# Nanobody substitutions against a RelE/ParE family toxin

The target is a type II toxin-antitoxin system RelE/ParE family toxin from Streptosporangiales.

Target sequence: MGERSKARWRFYTTPSGAEVVSKEIREVLQGKPPLIELGNLMWRIEHDNVLDRDVRTLGRGLREARLSHAGNEYRLYYALLTDGEHLLLGLKFHQKGSGGAQERAIETARDRLAEWRSRI

Starting nanobody, numbered sequentially along the chain: ELQLVESGGGLVQAGGSLTVSCAASGFSFYIYAMGWSRQAPGKERELVAAIDIWGDIYYADTVKGRFTISRDNAKNTLYLQMNSLKPEDTAMYYCAKVLKHNPDGTHYWGQGTQVTVSG

Modelled complex:
Amino acid sequence: MGERSKARWRFYTTPSGAEVVSKEIREVLQGKPPLIELGNLMWRIEHDNVLDRDVRTLGRGLREARLSHAGNEYRLYYALLTDGEHLLLGLKFHQKGSGGAQERAIETARDRLAEWRSRI
Amino acid sequence: ELQLVESGGGLVQAGGSLTVSCAASGFSFYIYAMGWSRQAPGKERELVAAIDIWGDIYYADTVKGRFTISRDNAKNTLYLQMNSLKPEDTAMYYCAKVLKHNPDGTHYWGQGTQVTVSG
């Protein structure tokens, strides 16, 4: 059929309005060059121009965007929601480290996605 | 469709003031760092000011204290207030999403707005 509206980014906010994802990005990147590179990655996602390495699916609607900069690895967890206006919902940002930190970040993203979907 | 449209340029006497603005559409303005660059004839483009998604601001040393960048995310608009203008500020001013590089080698989508400072 015809073209659909393109998805637009929004960062997850808690029910009280807290900008938790935006704060995670700020704390991890501190407004440095990786912020520009994250913006470039989000731009490619918004315009459907990602490379295979840029993203992967994690099941249950969760996606992982991957950013490498100067030897550091970063992850933006997000969802594409299409059951209304098309929305790219940023859910968790995290610098990849050792141990179980990635599993905890994914679980946080899943909890936030479930909470967002529970809203009417 | 994606657009960045600069406006507000013109001729102004040295010491004067001018505000340029940039209307953005077709992308999620509020989540990207935005900036103003300028290019004078025979010179390379120079990032003049940038504002990130948290409102943190960069200014080039040559304009610090005289220029003020701001953004209005509700209106998808970026501003540059230029005070105490000097002939050295004469340039084409471009609004851009802050990018590293693209295949065309530019960060800019609009045609720019000319600022000319006489005197």

Every structure and every effect on binding described here is computed rather than measured.

1. The first step makes two substitutions in the nanobody, I53→L in CDR2 and K97→S in CDR3, and predicted affinity is far lower. In the starting design, I53 only grazes target F11, while K97 hydrogen-bonds to target N40 and lies against W43. The variant cannot be placed reliably on the target. Serine may be too short to cover W43, though either substitution could be responsible. The starting design remains the baseline.

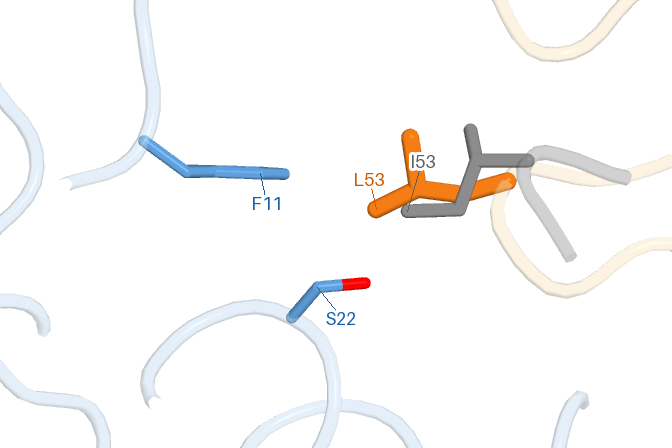
I53→L near target F11 and S22, overlaid on the baseline pose, with the old side chain gray, the new one orange and target residues blue. Each close-up shows one of several predicted models, with close polar atoms joined by dashes; the text goes by what most predictions agree on, which may be fewer bonds.

2. With G26→A in CDR1 and K100→E in CDR3, predicted affinity is again far lower. The backbone of G26 hydrogen-bonds to target R8, and K100 brushes target I36. No dependable pose emerges for the variant. Alanine may restrict a backbone shape that glycine allows, or the charge reversal may be unfavorable. Neither is kept.

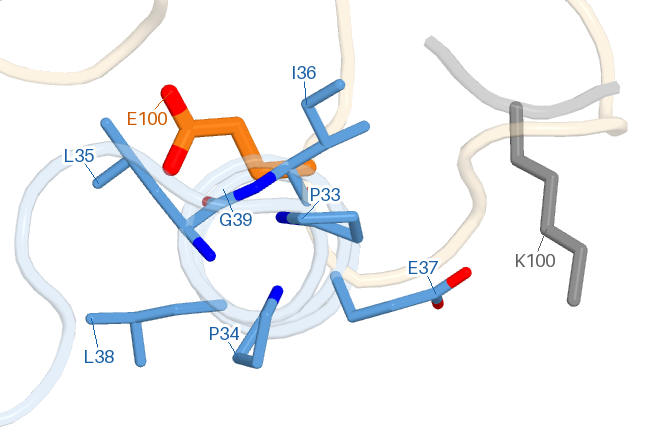
K100→E beside target P33, L35 and I36, overlaid on the baseline pose.

3. On its own, Y32→G in CDR1 gives much lower predicted affinity. The tyrosine rests on a target helix at G39, M42 and W43, and hydrogen-bonds to E46 and the W43 backbone. Glycine removes both the ring and its hydroxyl, and the variant has no trustworthy pose. Y32 appears to be an anchor, and it stays.

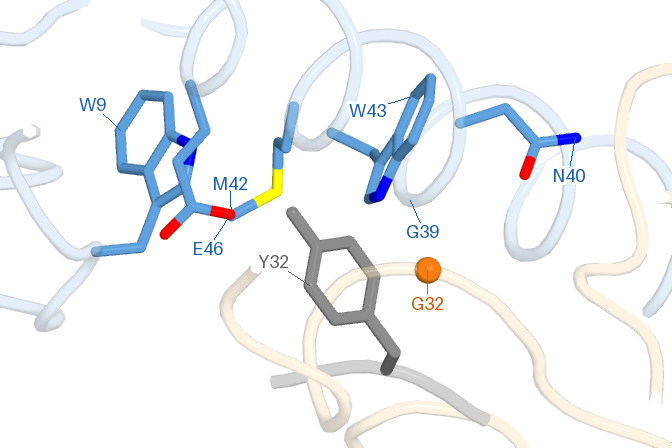
Y32→G with target G39, M42, W43 and E46.

4. Pairing F27→K in CDR1 with V98→M in CDR3 leaves predicted affinity far below the baseline. F27 lies against target W43, whereas V98 makes only glancing contact with target I36 and N40. The variant's placement is uncertain. Trading an aromatic ring for a charge beside the tryptophan is a plausible cause, but the longer methionine could also contribute. Both are dropped.

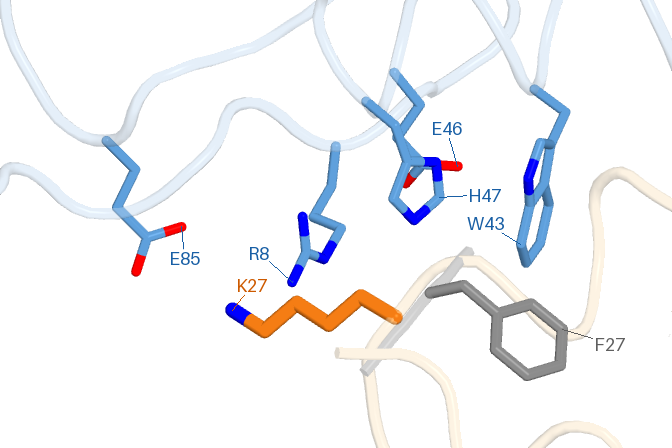
F27→K near target R8, W43 and H47, overlaid on the baseline pose.

5. The single substitution K97→L in CDR3 makes predicted affinity far higher. Leucine gives up the lysine's hydrogen bond to target N40 but stays against W43, probably suiting that ring better because no charge has to be partly buried. Binder L99 now also meets W43, and H101 meets target I36, although hydrogen bonds from binder G26 to target R8 and binder S28 to target E46 disappear. This variant becomes the baseline.

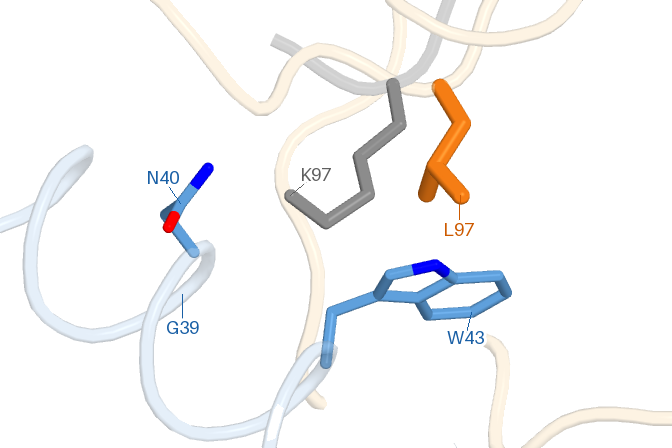
K97→L with target G39, N40 and W43.

6. Next come W54→F in CDR2 and H101→W in CDR3, and predicted affinity is higher. F54 keeps the contacts with target I25, R26 and L35, while losing Q30 and the hydrogen bond to S22. W101 exchanges the histidine's contacts with target P33 for packing against K32, and retains I36. Binder I53 also settles against target L35. A better nonpolar fit may outweigh the lost hydrogen bonds, but neither substitution can be credited alone. Both carry forward.

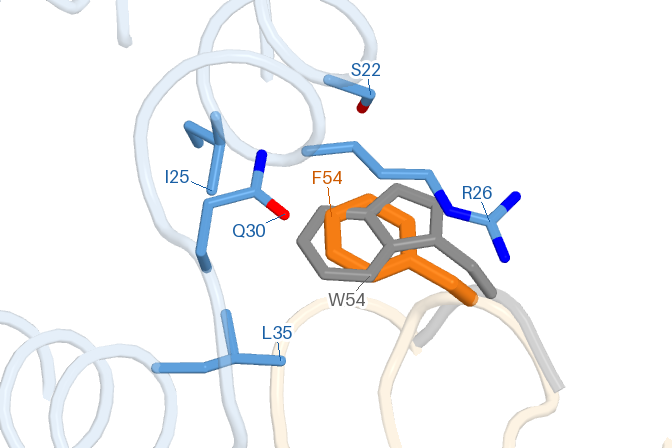
W54→F among target S22, I25, R26, Q30 and L35.

7. Combining S28→D in CDR1 with W101→T in CDR3 yields far lower predicted affinity. In the baseline, S28 hydrogen-bonds to the backbone of target W9, and W101 covers target K32 and I36. Without a reliable pose for the variant, the reasons are conjecture: aspartate brings a negative charge near target E46, and threonine offers much less surface than tryptophan. The baseline stands.

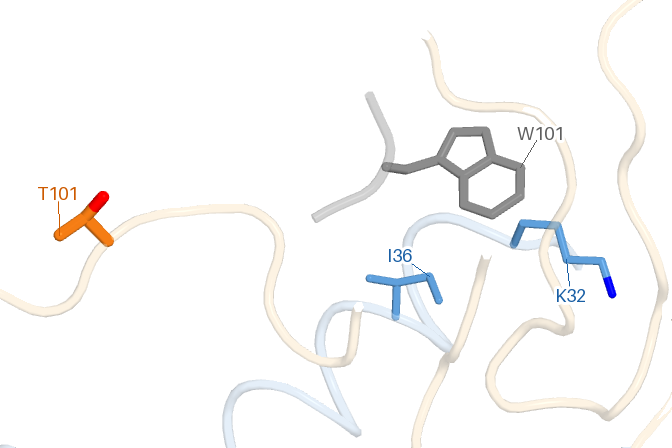
W101→T beside target K32 and I36, overlaid on the baseline pose.

8. After Y30→P in CDR1 and F54→L in CDR2, predicted affinity is lower. Proline loses the tyrosine's hydrogen bond to the backbone of target F11 and finds no lasting contact. L54 still meets target I25, R26 and L35, adding S22 and a hydrogen bond from its backbone to R26. Binder S28 regains target E46, but framework L2 leaves target W43. The loss at position 30 may matter most, though it is not isolated. Neither substitution is retained.

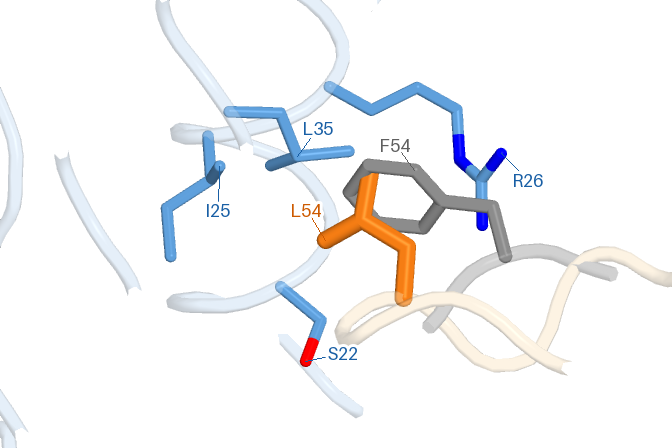
F54→L with target S22, I25, R26 and L35.

9. L99→N in CDR3 is enough by itself to make predicted affinity far lower. Leucine sits against target W43, whereas asparagine only skims I36 and N40. Binder I53 also loses target L35, and W101 loses target K32. Renewed hydrogen bonding between binder S28 and target E46 does not compensate. Position 99 seems to need a nonpolar side chain against W43, so leucine stays.

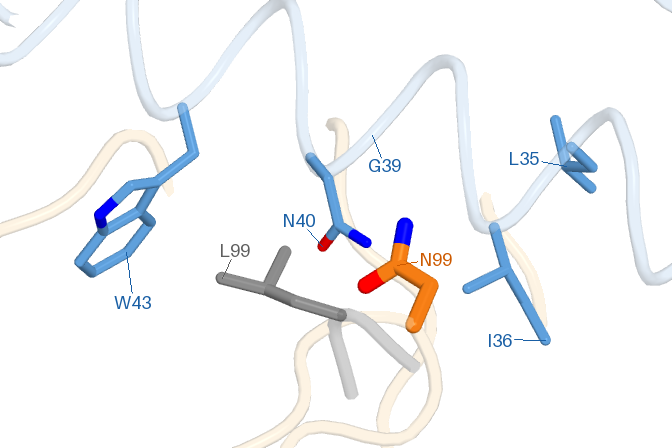
L99→N near target I36, N40 and W43.

10. This step joins F27→L in CDR1 to L99→H in CDR3, with much lower predicted affinity as the result. Both original residues touch target W43, and the variant finds no convincing pose. A smaller side chain at 27 and a more polar one at 99 probably weaken the same hydrophobic cluster, in unknown shares. The baseline is unchanged.

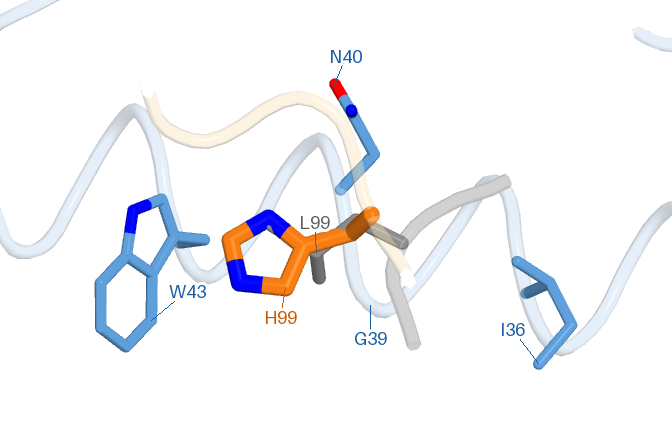
L99→H near target I36, N40 and W43, overlaid on the baseline pose.

11. Two neighboring CDR2 substitutions, D52→V and I53→V, lower the predicted affinity. D52 forms a salt bridge with target K32, which valine replaces with nonpolar contact across K32, L35 and I36. The shorter V53 no longer holds onto L35. Elsewhere, binder Y30 loses its hydrogen bond to target F11, while F54 gains contact with F11 and S28 with target E46. The gains apparently do not repay the losses, and the pair is set aside.

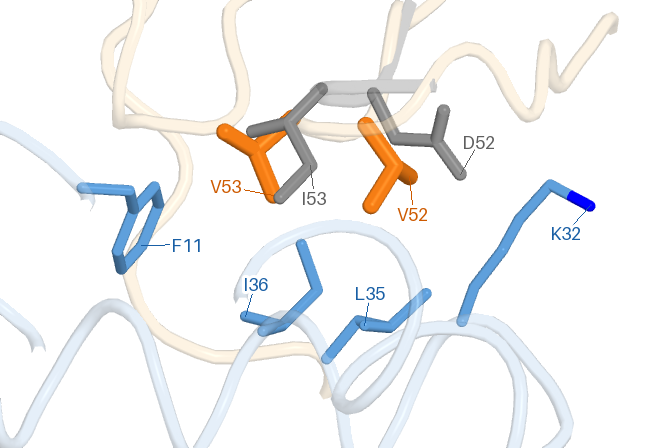
D52→V and I53→V with target F11, K32, L35 and I36.

12. With Y30→W in CDR1 and W101→Y in CDR3, predicted affinity is higher. Where Y30 offers a hydrogen bond to the backbone of target F11, W30 bonds to the W9 backbone and spreads along W9, R10 and F11. Its broad ring seems well suited to this strand. Y101 moves from target K32 and I36 to P33. Binder I31 gains target M42, and S28 hydrogen-bonds to target E46. Both substitutions enter the baseline.

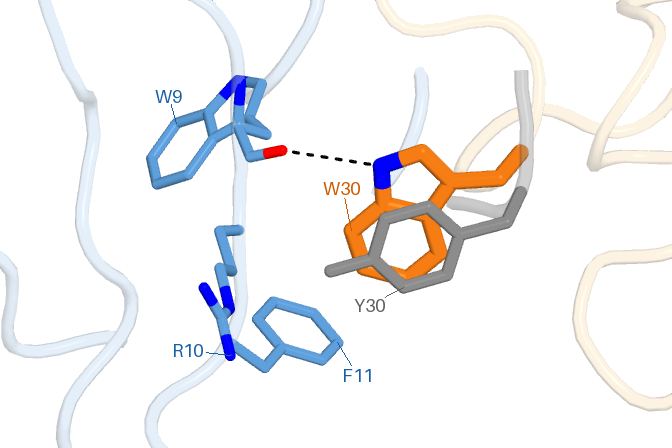
Y30→W alongside target W9, R10 and F11.

13. Reverting one CDR1 position, W30→Y, gives lower predicted affinity. Tyrosine touches target R10 and bonds to the F11 backbone but does not cover W9 and F11 as tryptophan does. Hydrogen bonds from binder G26 to target R8 and binder S28 to target E46 also go. Because Y101 is held constant, this comparison isolates a benefit of W30, probably its wider contact with the strand. W30 stays.

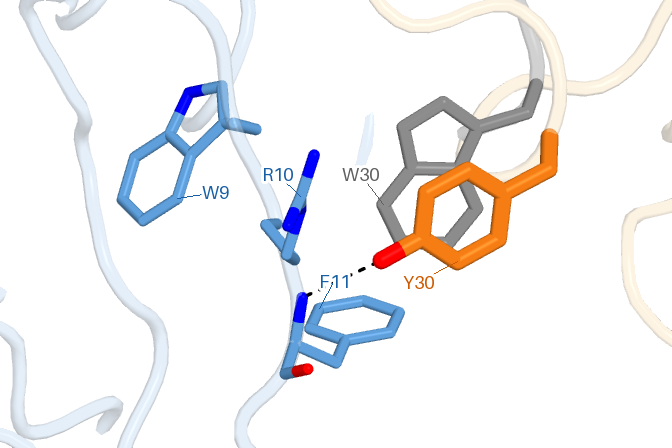
W30→Y alongside target W9, R10 and F11.

14. When W30→S and I31→P are made together in CDR1, predicted affinity is far lower. The pose shifts, leaving S30 against target W43 instead of the strand, and P31 without isoleucine's contacts to target F11 and M42. Binder G26 and S28 lose their hydrogen bonds to the strand, while A33 picks up target I36. Removing a large ring and constraining the backbone probably unseats the loop. Neither is adopted.

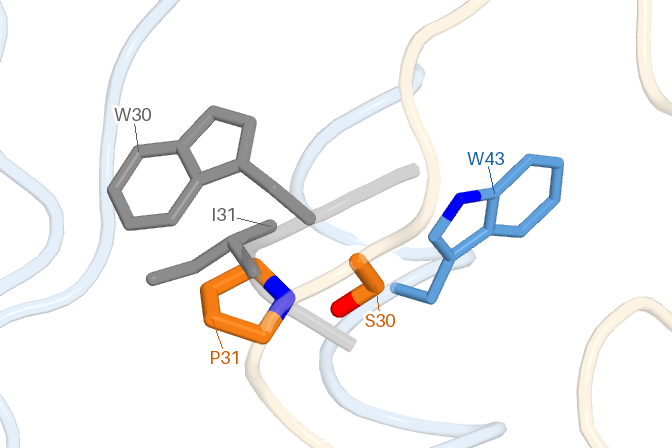
W30→S and I31→P with target W43, the baseline binder overlaid on the variant's pose.

15. The CDR1 pair F27→Y and W30→Y has far lower predicted affinity than the baseline. F27 normally meets target W43 and W30 lines the target strand, but this variant cannot be positioned with confidence. The drop exceeds that from W30→Y alone in step 13, suggesting that an added hydroxyl at 27 is poorly tolerated, at least in this combination. The baseline holds.

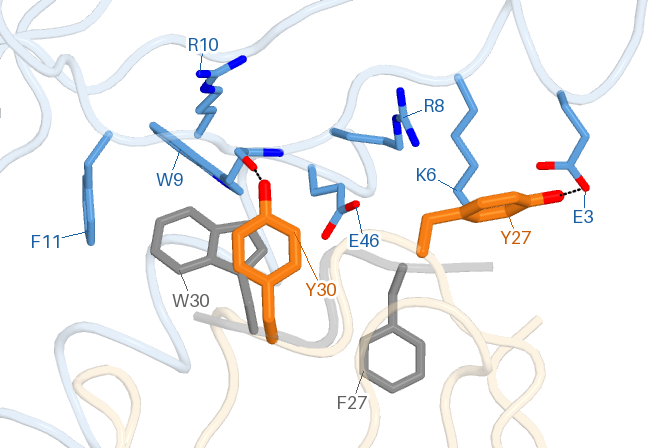
F27→Y and W30→Y near target R8, W9, R10, F11 and E46.

16. Substituting I31→P and Y32→S in CDR1 sends predicted affinity much lower. The binder shifts, with P31 touching target W9, M42 and W43 but leaving F11. S32 hydrogen-bonds to target N40 and touches W43, yet lacks the tyrosine's reach to G39, M42 and E46. Binder G26 and S28 again lose their bonds to the strand. The result fits the need for Y32 suggested by step 3, although proline may add to the damage. Both are discarded.

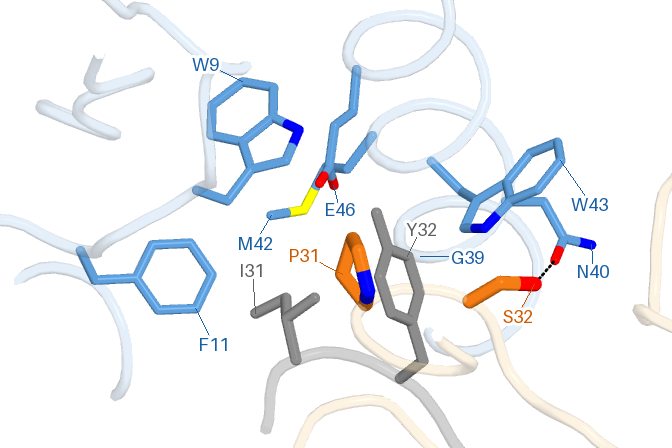
I31→P and Y32→S among target W9, F11, N40, M42, W43 and E46.

17. For G26→W alone, in CDR1, predicted affinity is far lower. Glycine contacts target R8 through a backbone hydrogen bond, and the variant has no well-defined pose. Tryptophan may crowd this spot or disfavor the loop's backbone shape. The latter would also fit the alanine in step 2, and glycine is kept.

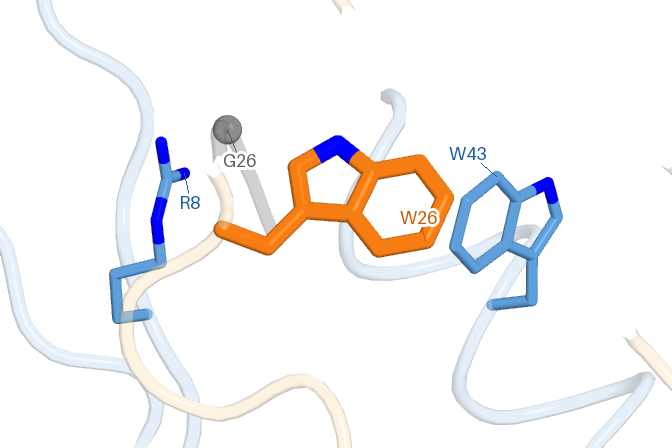
G26→W near target R8 and W43, overlaid on the baseline pose.

18. I31→M in CDR1 and L97→V in CDR3 leave predicted affinity about unchanged. Methionine keeps target F11 and M42 and adds W9, while valine still meets target W43. Both positions seem to accept some variation among nonpolar side chains, though opposing effects could be cancelling. The baseline keeps I31 and L97.

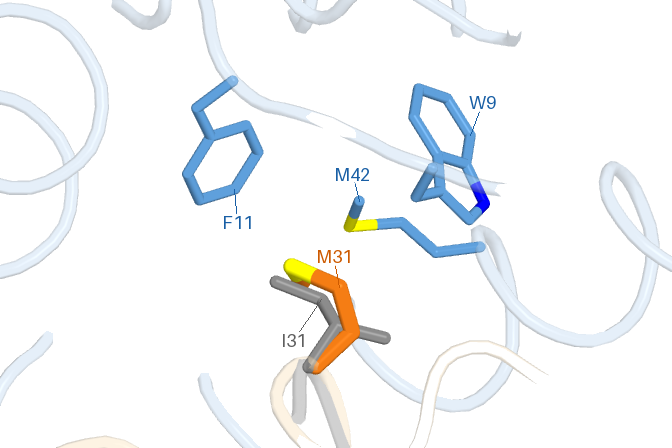
I31→M with target W9, F11 and M42.

The best design is the one from step 12. It differs from the start by Y30→W, W54→F, K97→L and H101→Y, and its predicted affinity is far higher, with a confidently modelled interface.

Final sequence: ELQLVESGGGLVQAGGSLTVSCAASGFSFWIYAMGWSRQAPGKERELVAAIDIFGDIYYADTVKGRFTISRDNAKNTLYLQMNSLKPEDTAMYYCALVLKYNPDGTHYWGQGTQVTVSG

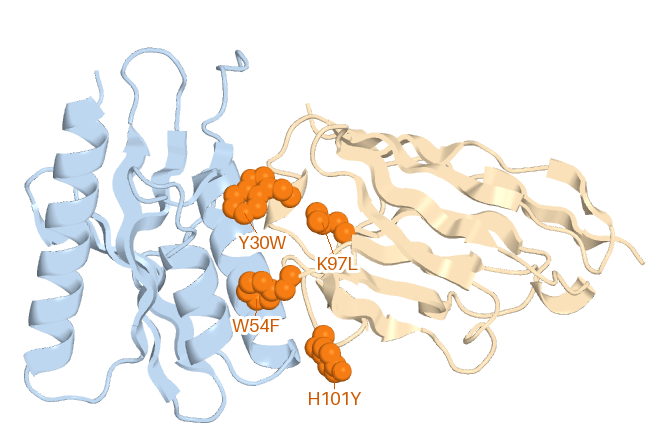
The whole final complex, with the target pale blue, the binder pale orange and side chains that differ from the start as orange spheres.

The predictions favor a binder that surrounds target W43 with nonpolar and aromatic side chains, here L2, F27, Y32, L97 and L99. Single substitutions give the clearest support for tyrosine at 32, leucine over lysine at 97 and leucine at 99. Along the target strand from R8 to F11, they favor glycine at binder position 26 and tryptophan at 30, accompanied by a hydrogen-bonding serine at 28 and a nonpolar residue at 31.

In CDR2, the favored design sets hydrophobic I53 and F54 against target L35, flanked by salt bridges from D52 to target K32 and from D56 to target R26. An aromatic residue at binder position 101 meets the target around P33. These preferences are less certain, since they rest on paired substitutions and D56 is never varied.

The predictions argue against polar or charged replacements at binder positions 27, 97 and 99, bulk at 26, and small residues at 30 or 32. Every variant with proline at 30 or 31 also fares worse, though each carries a second substitution. Extra hydrogen bonds are a poor guide by themselves: those between binder S28 and target E46 appear with both higher and lower predicted affinity, so preserving the nonpolar cover of W43 comes first.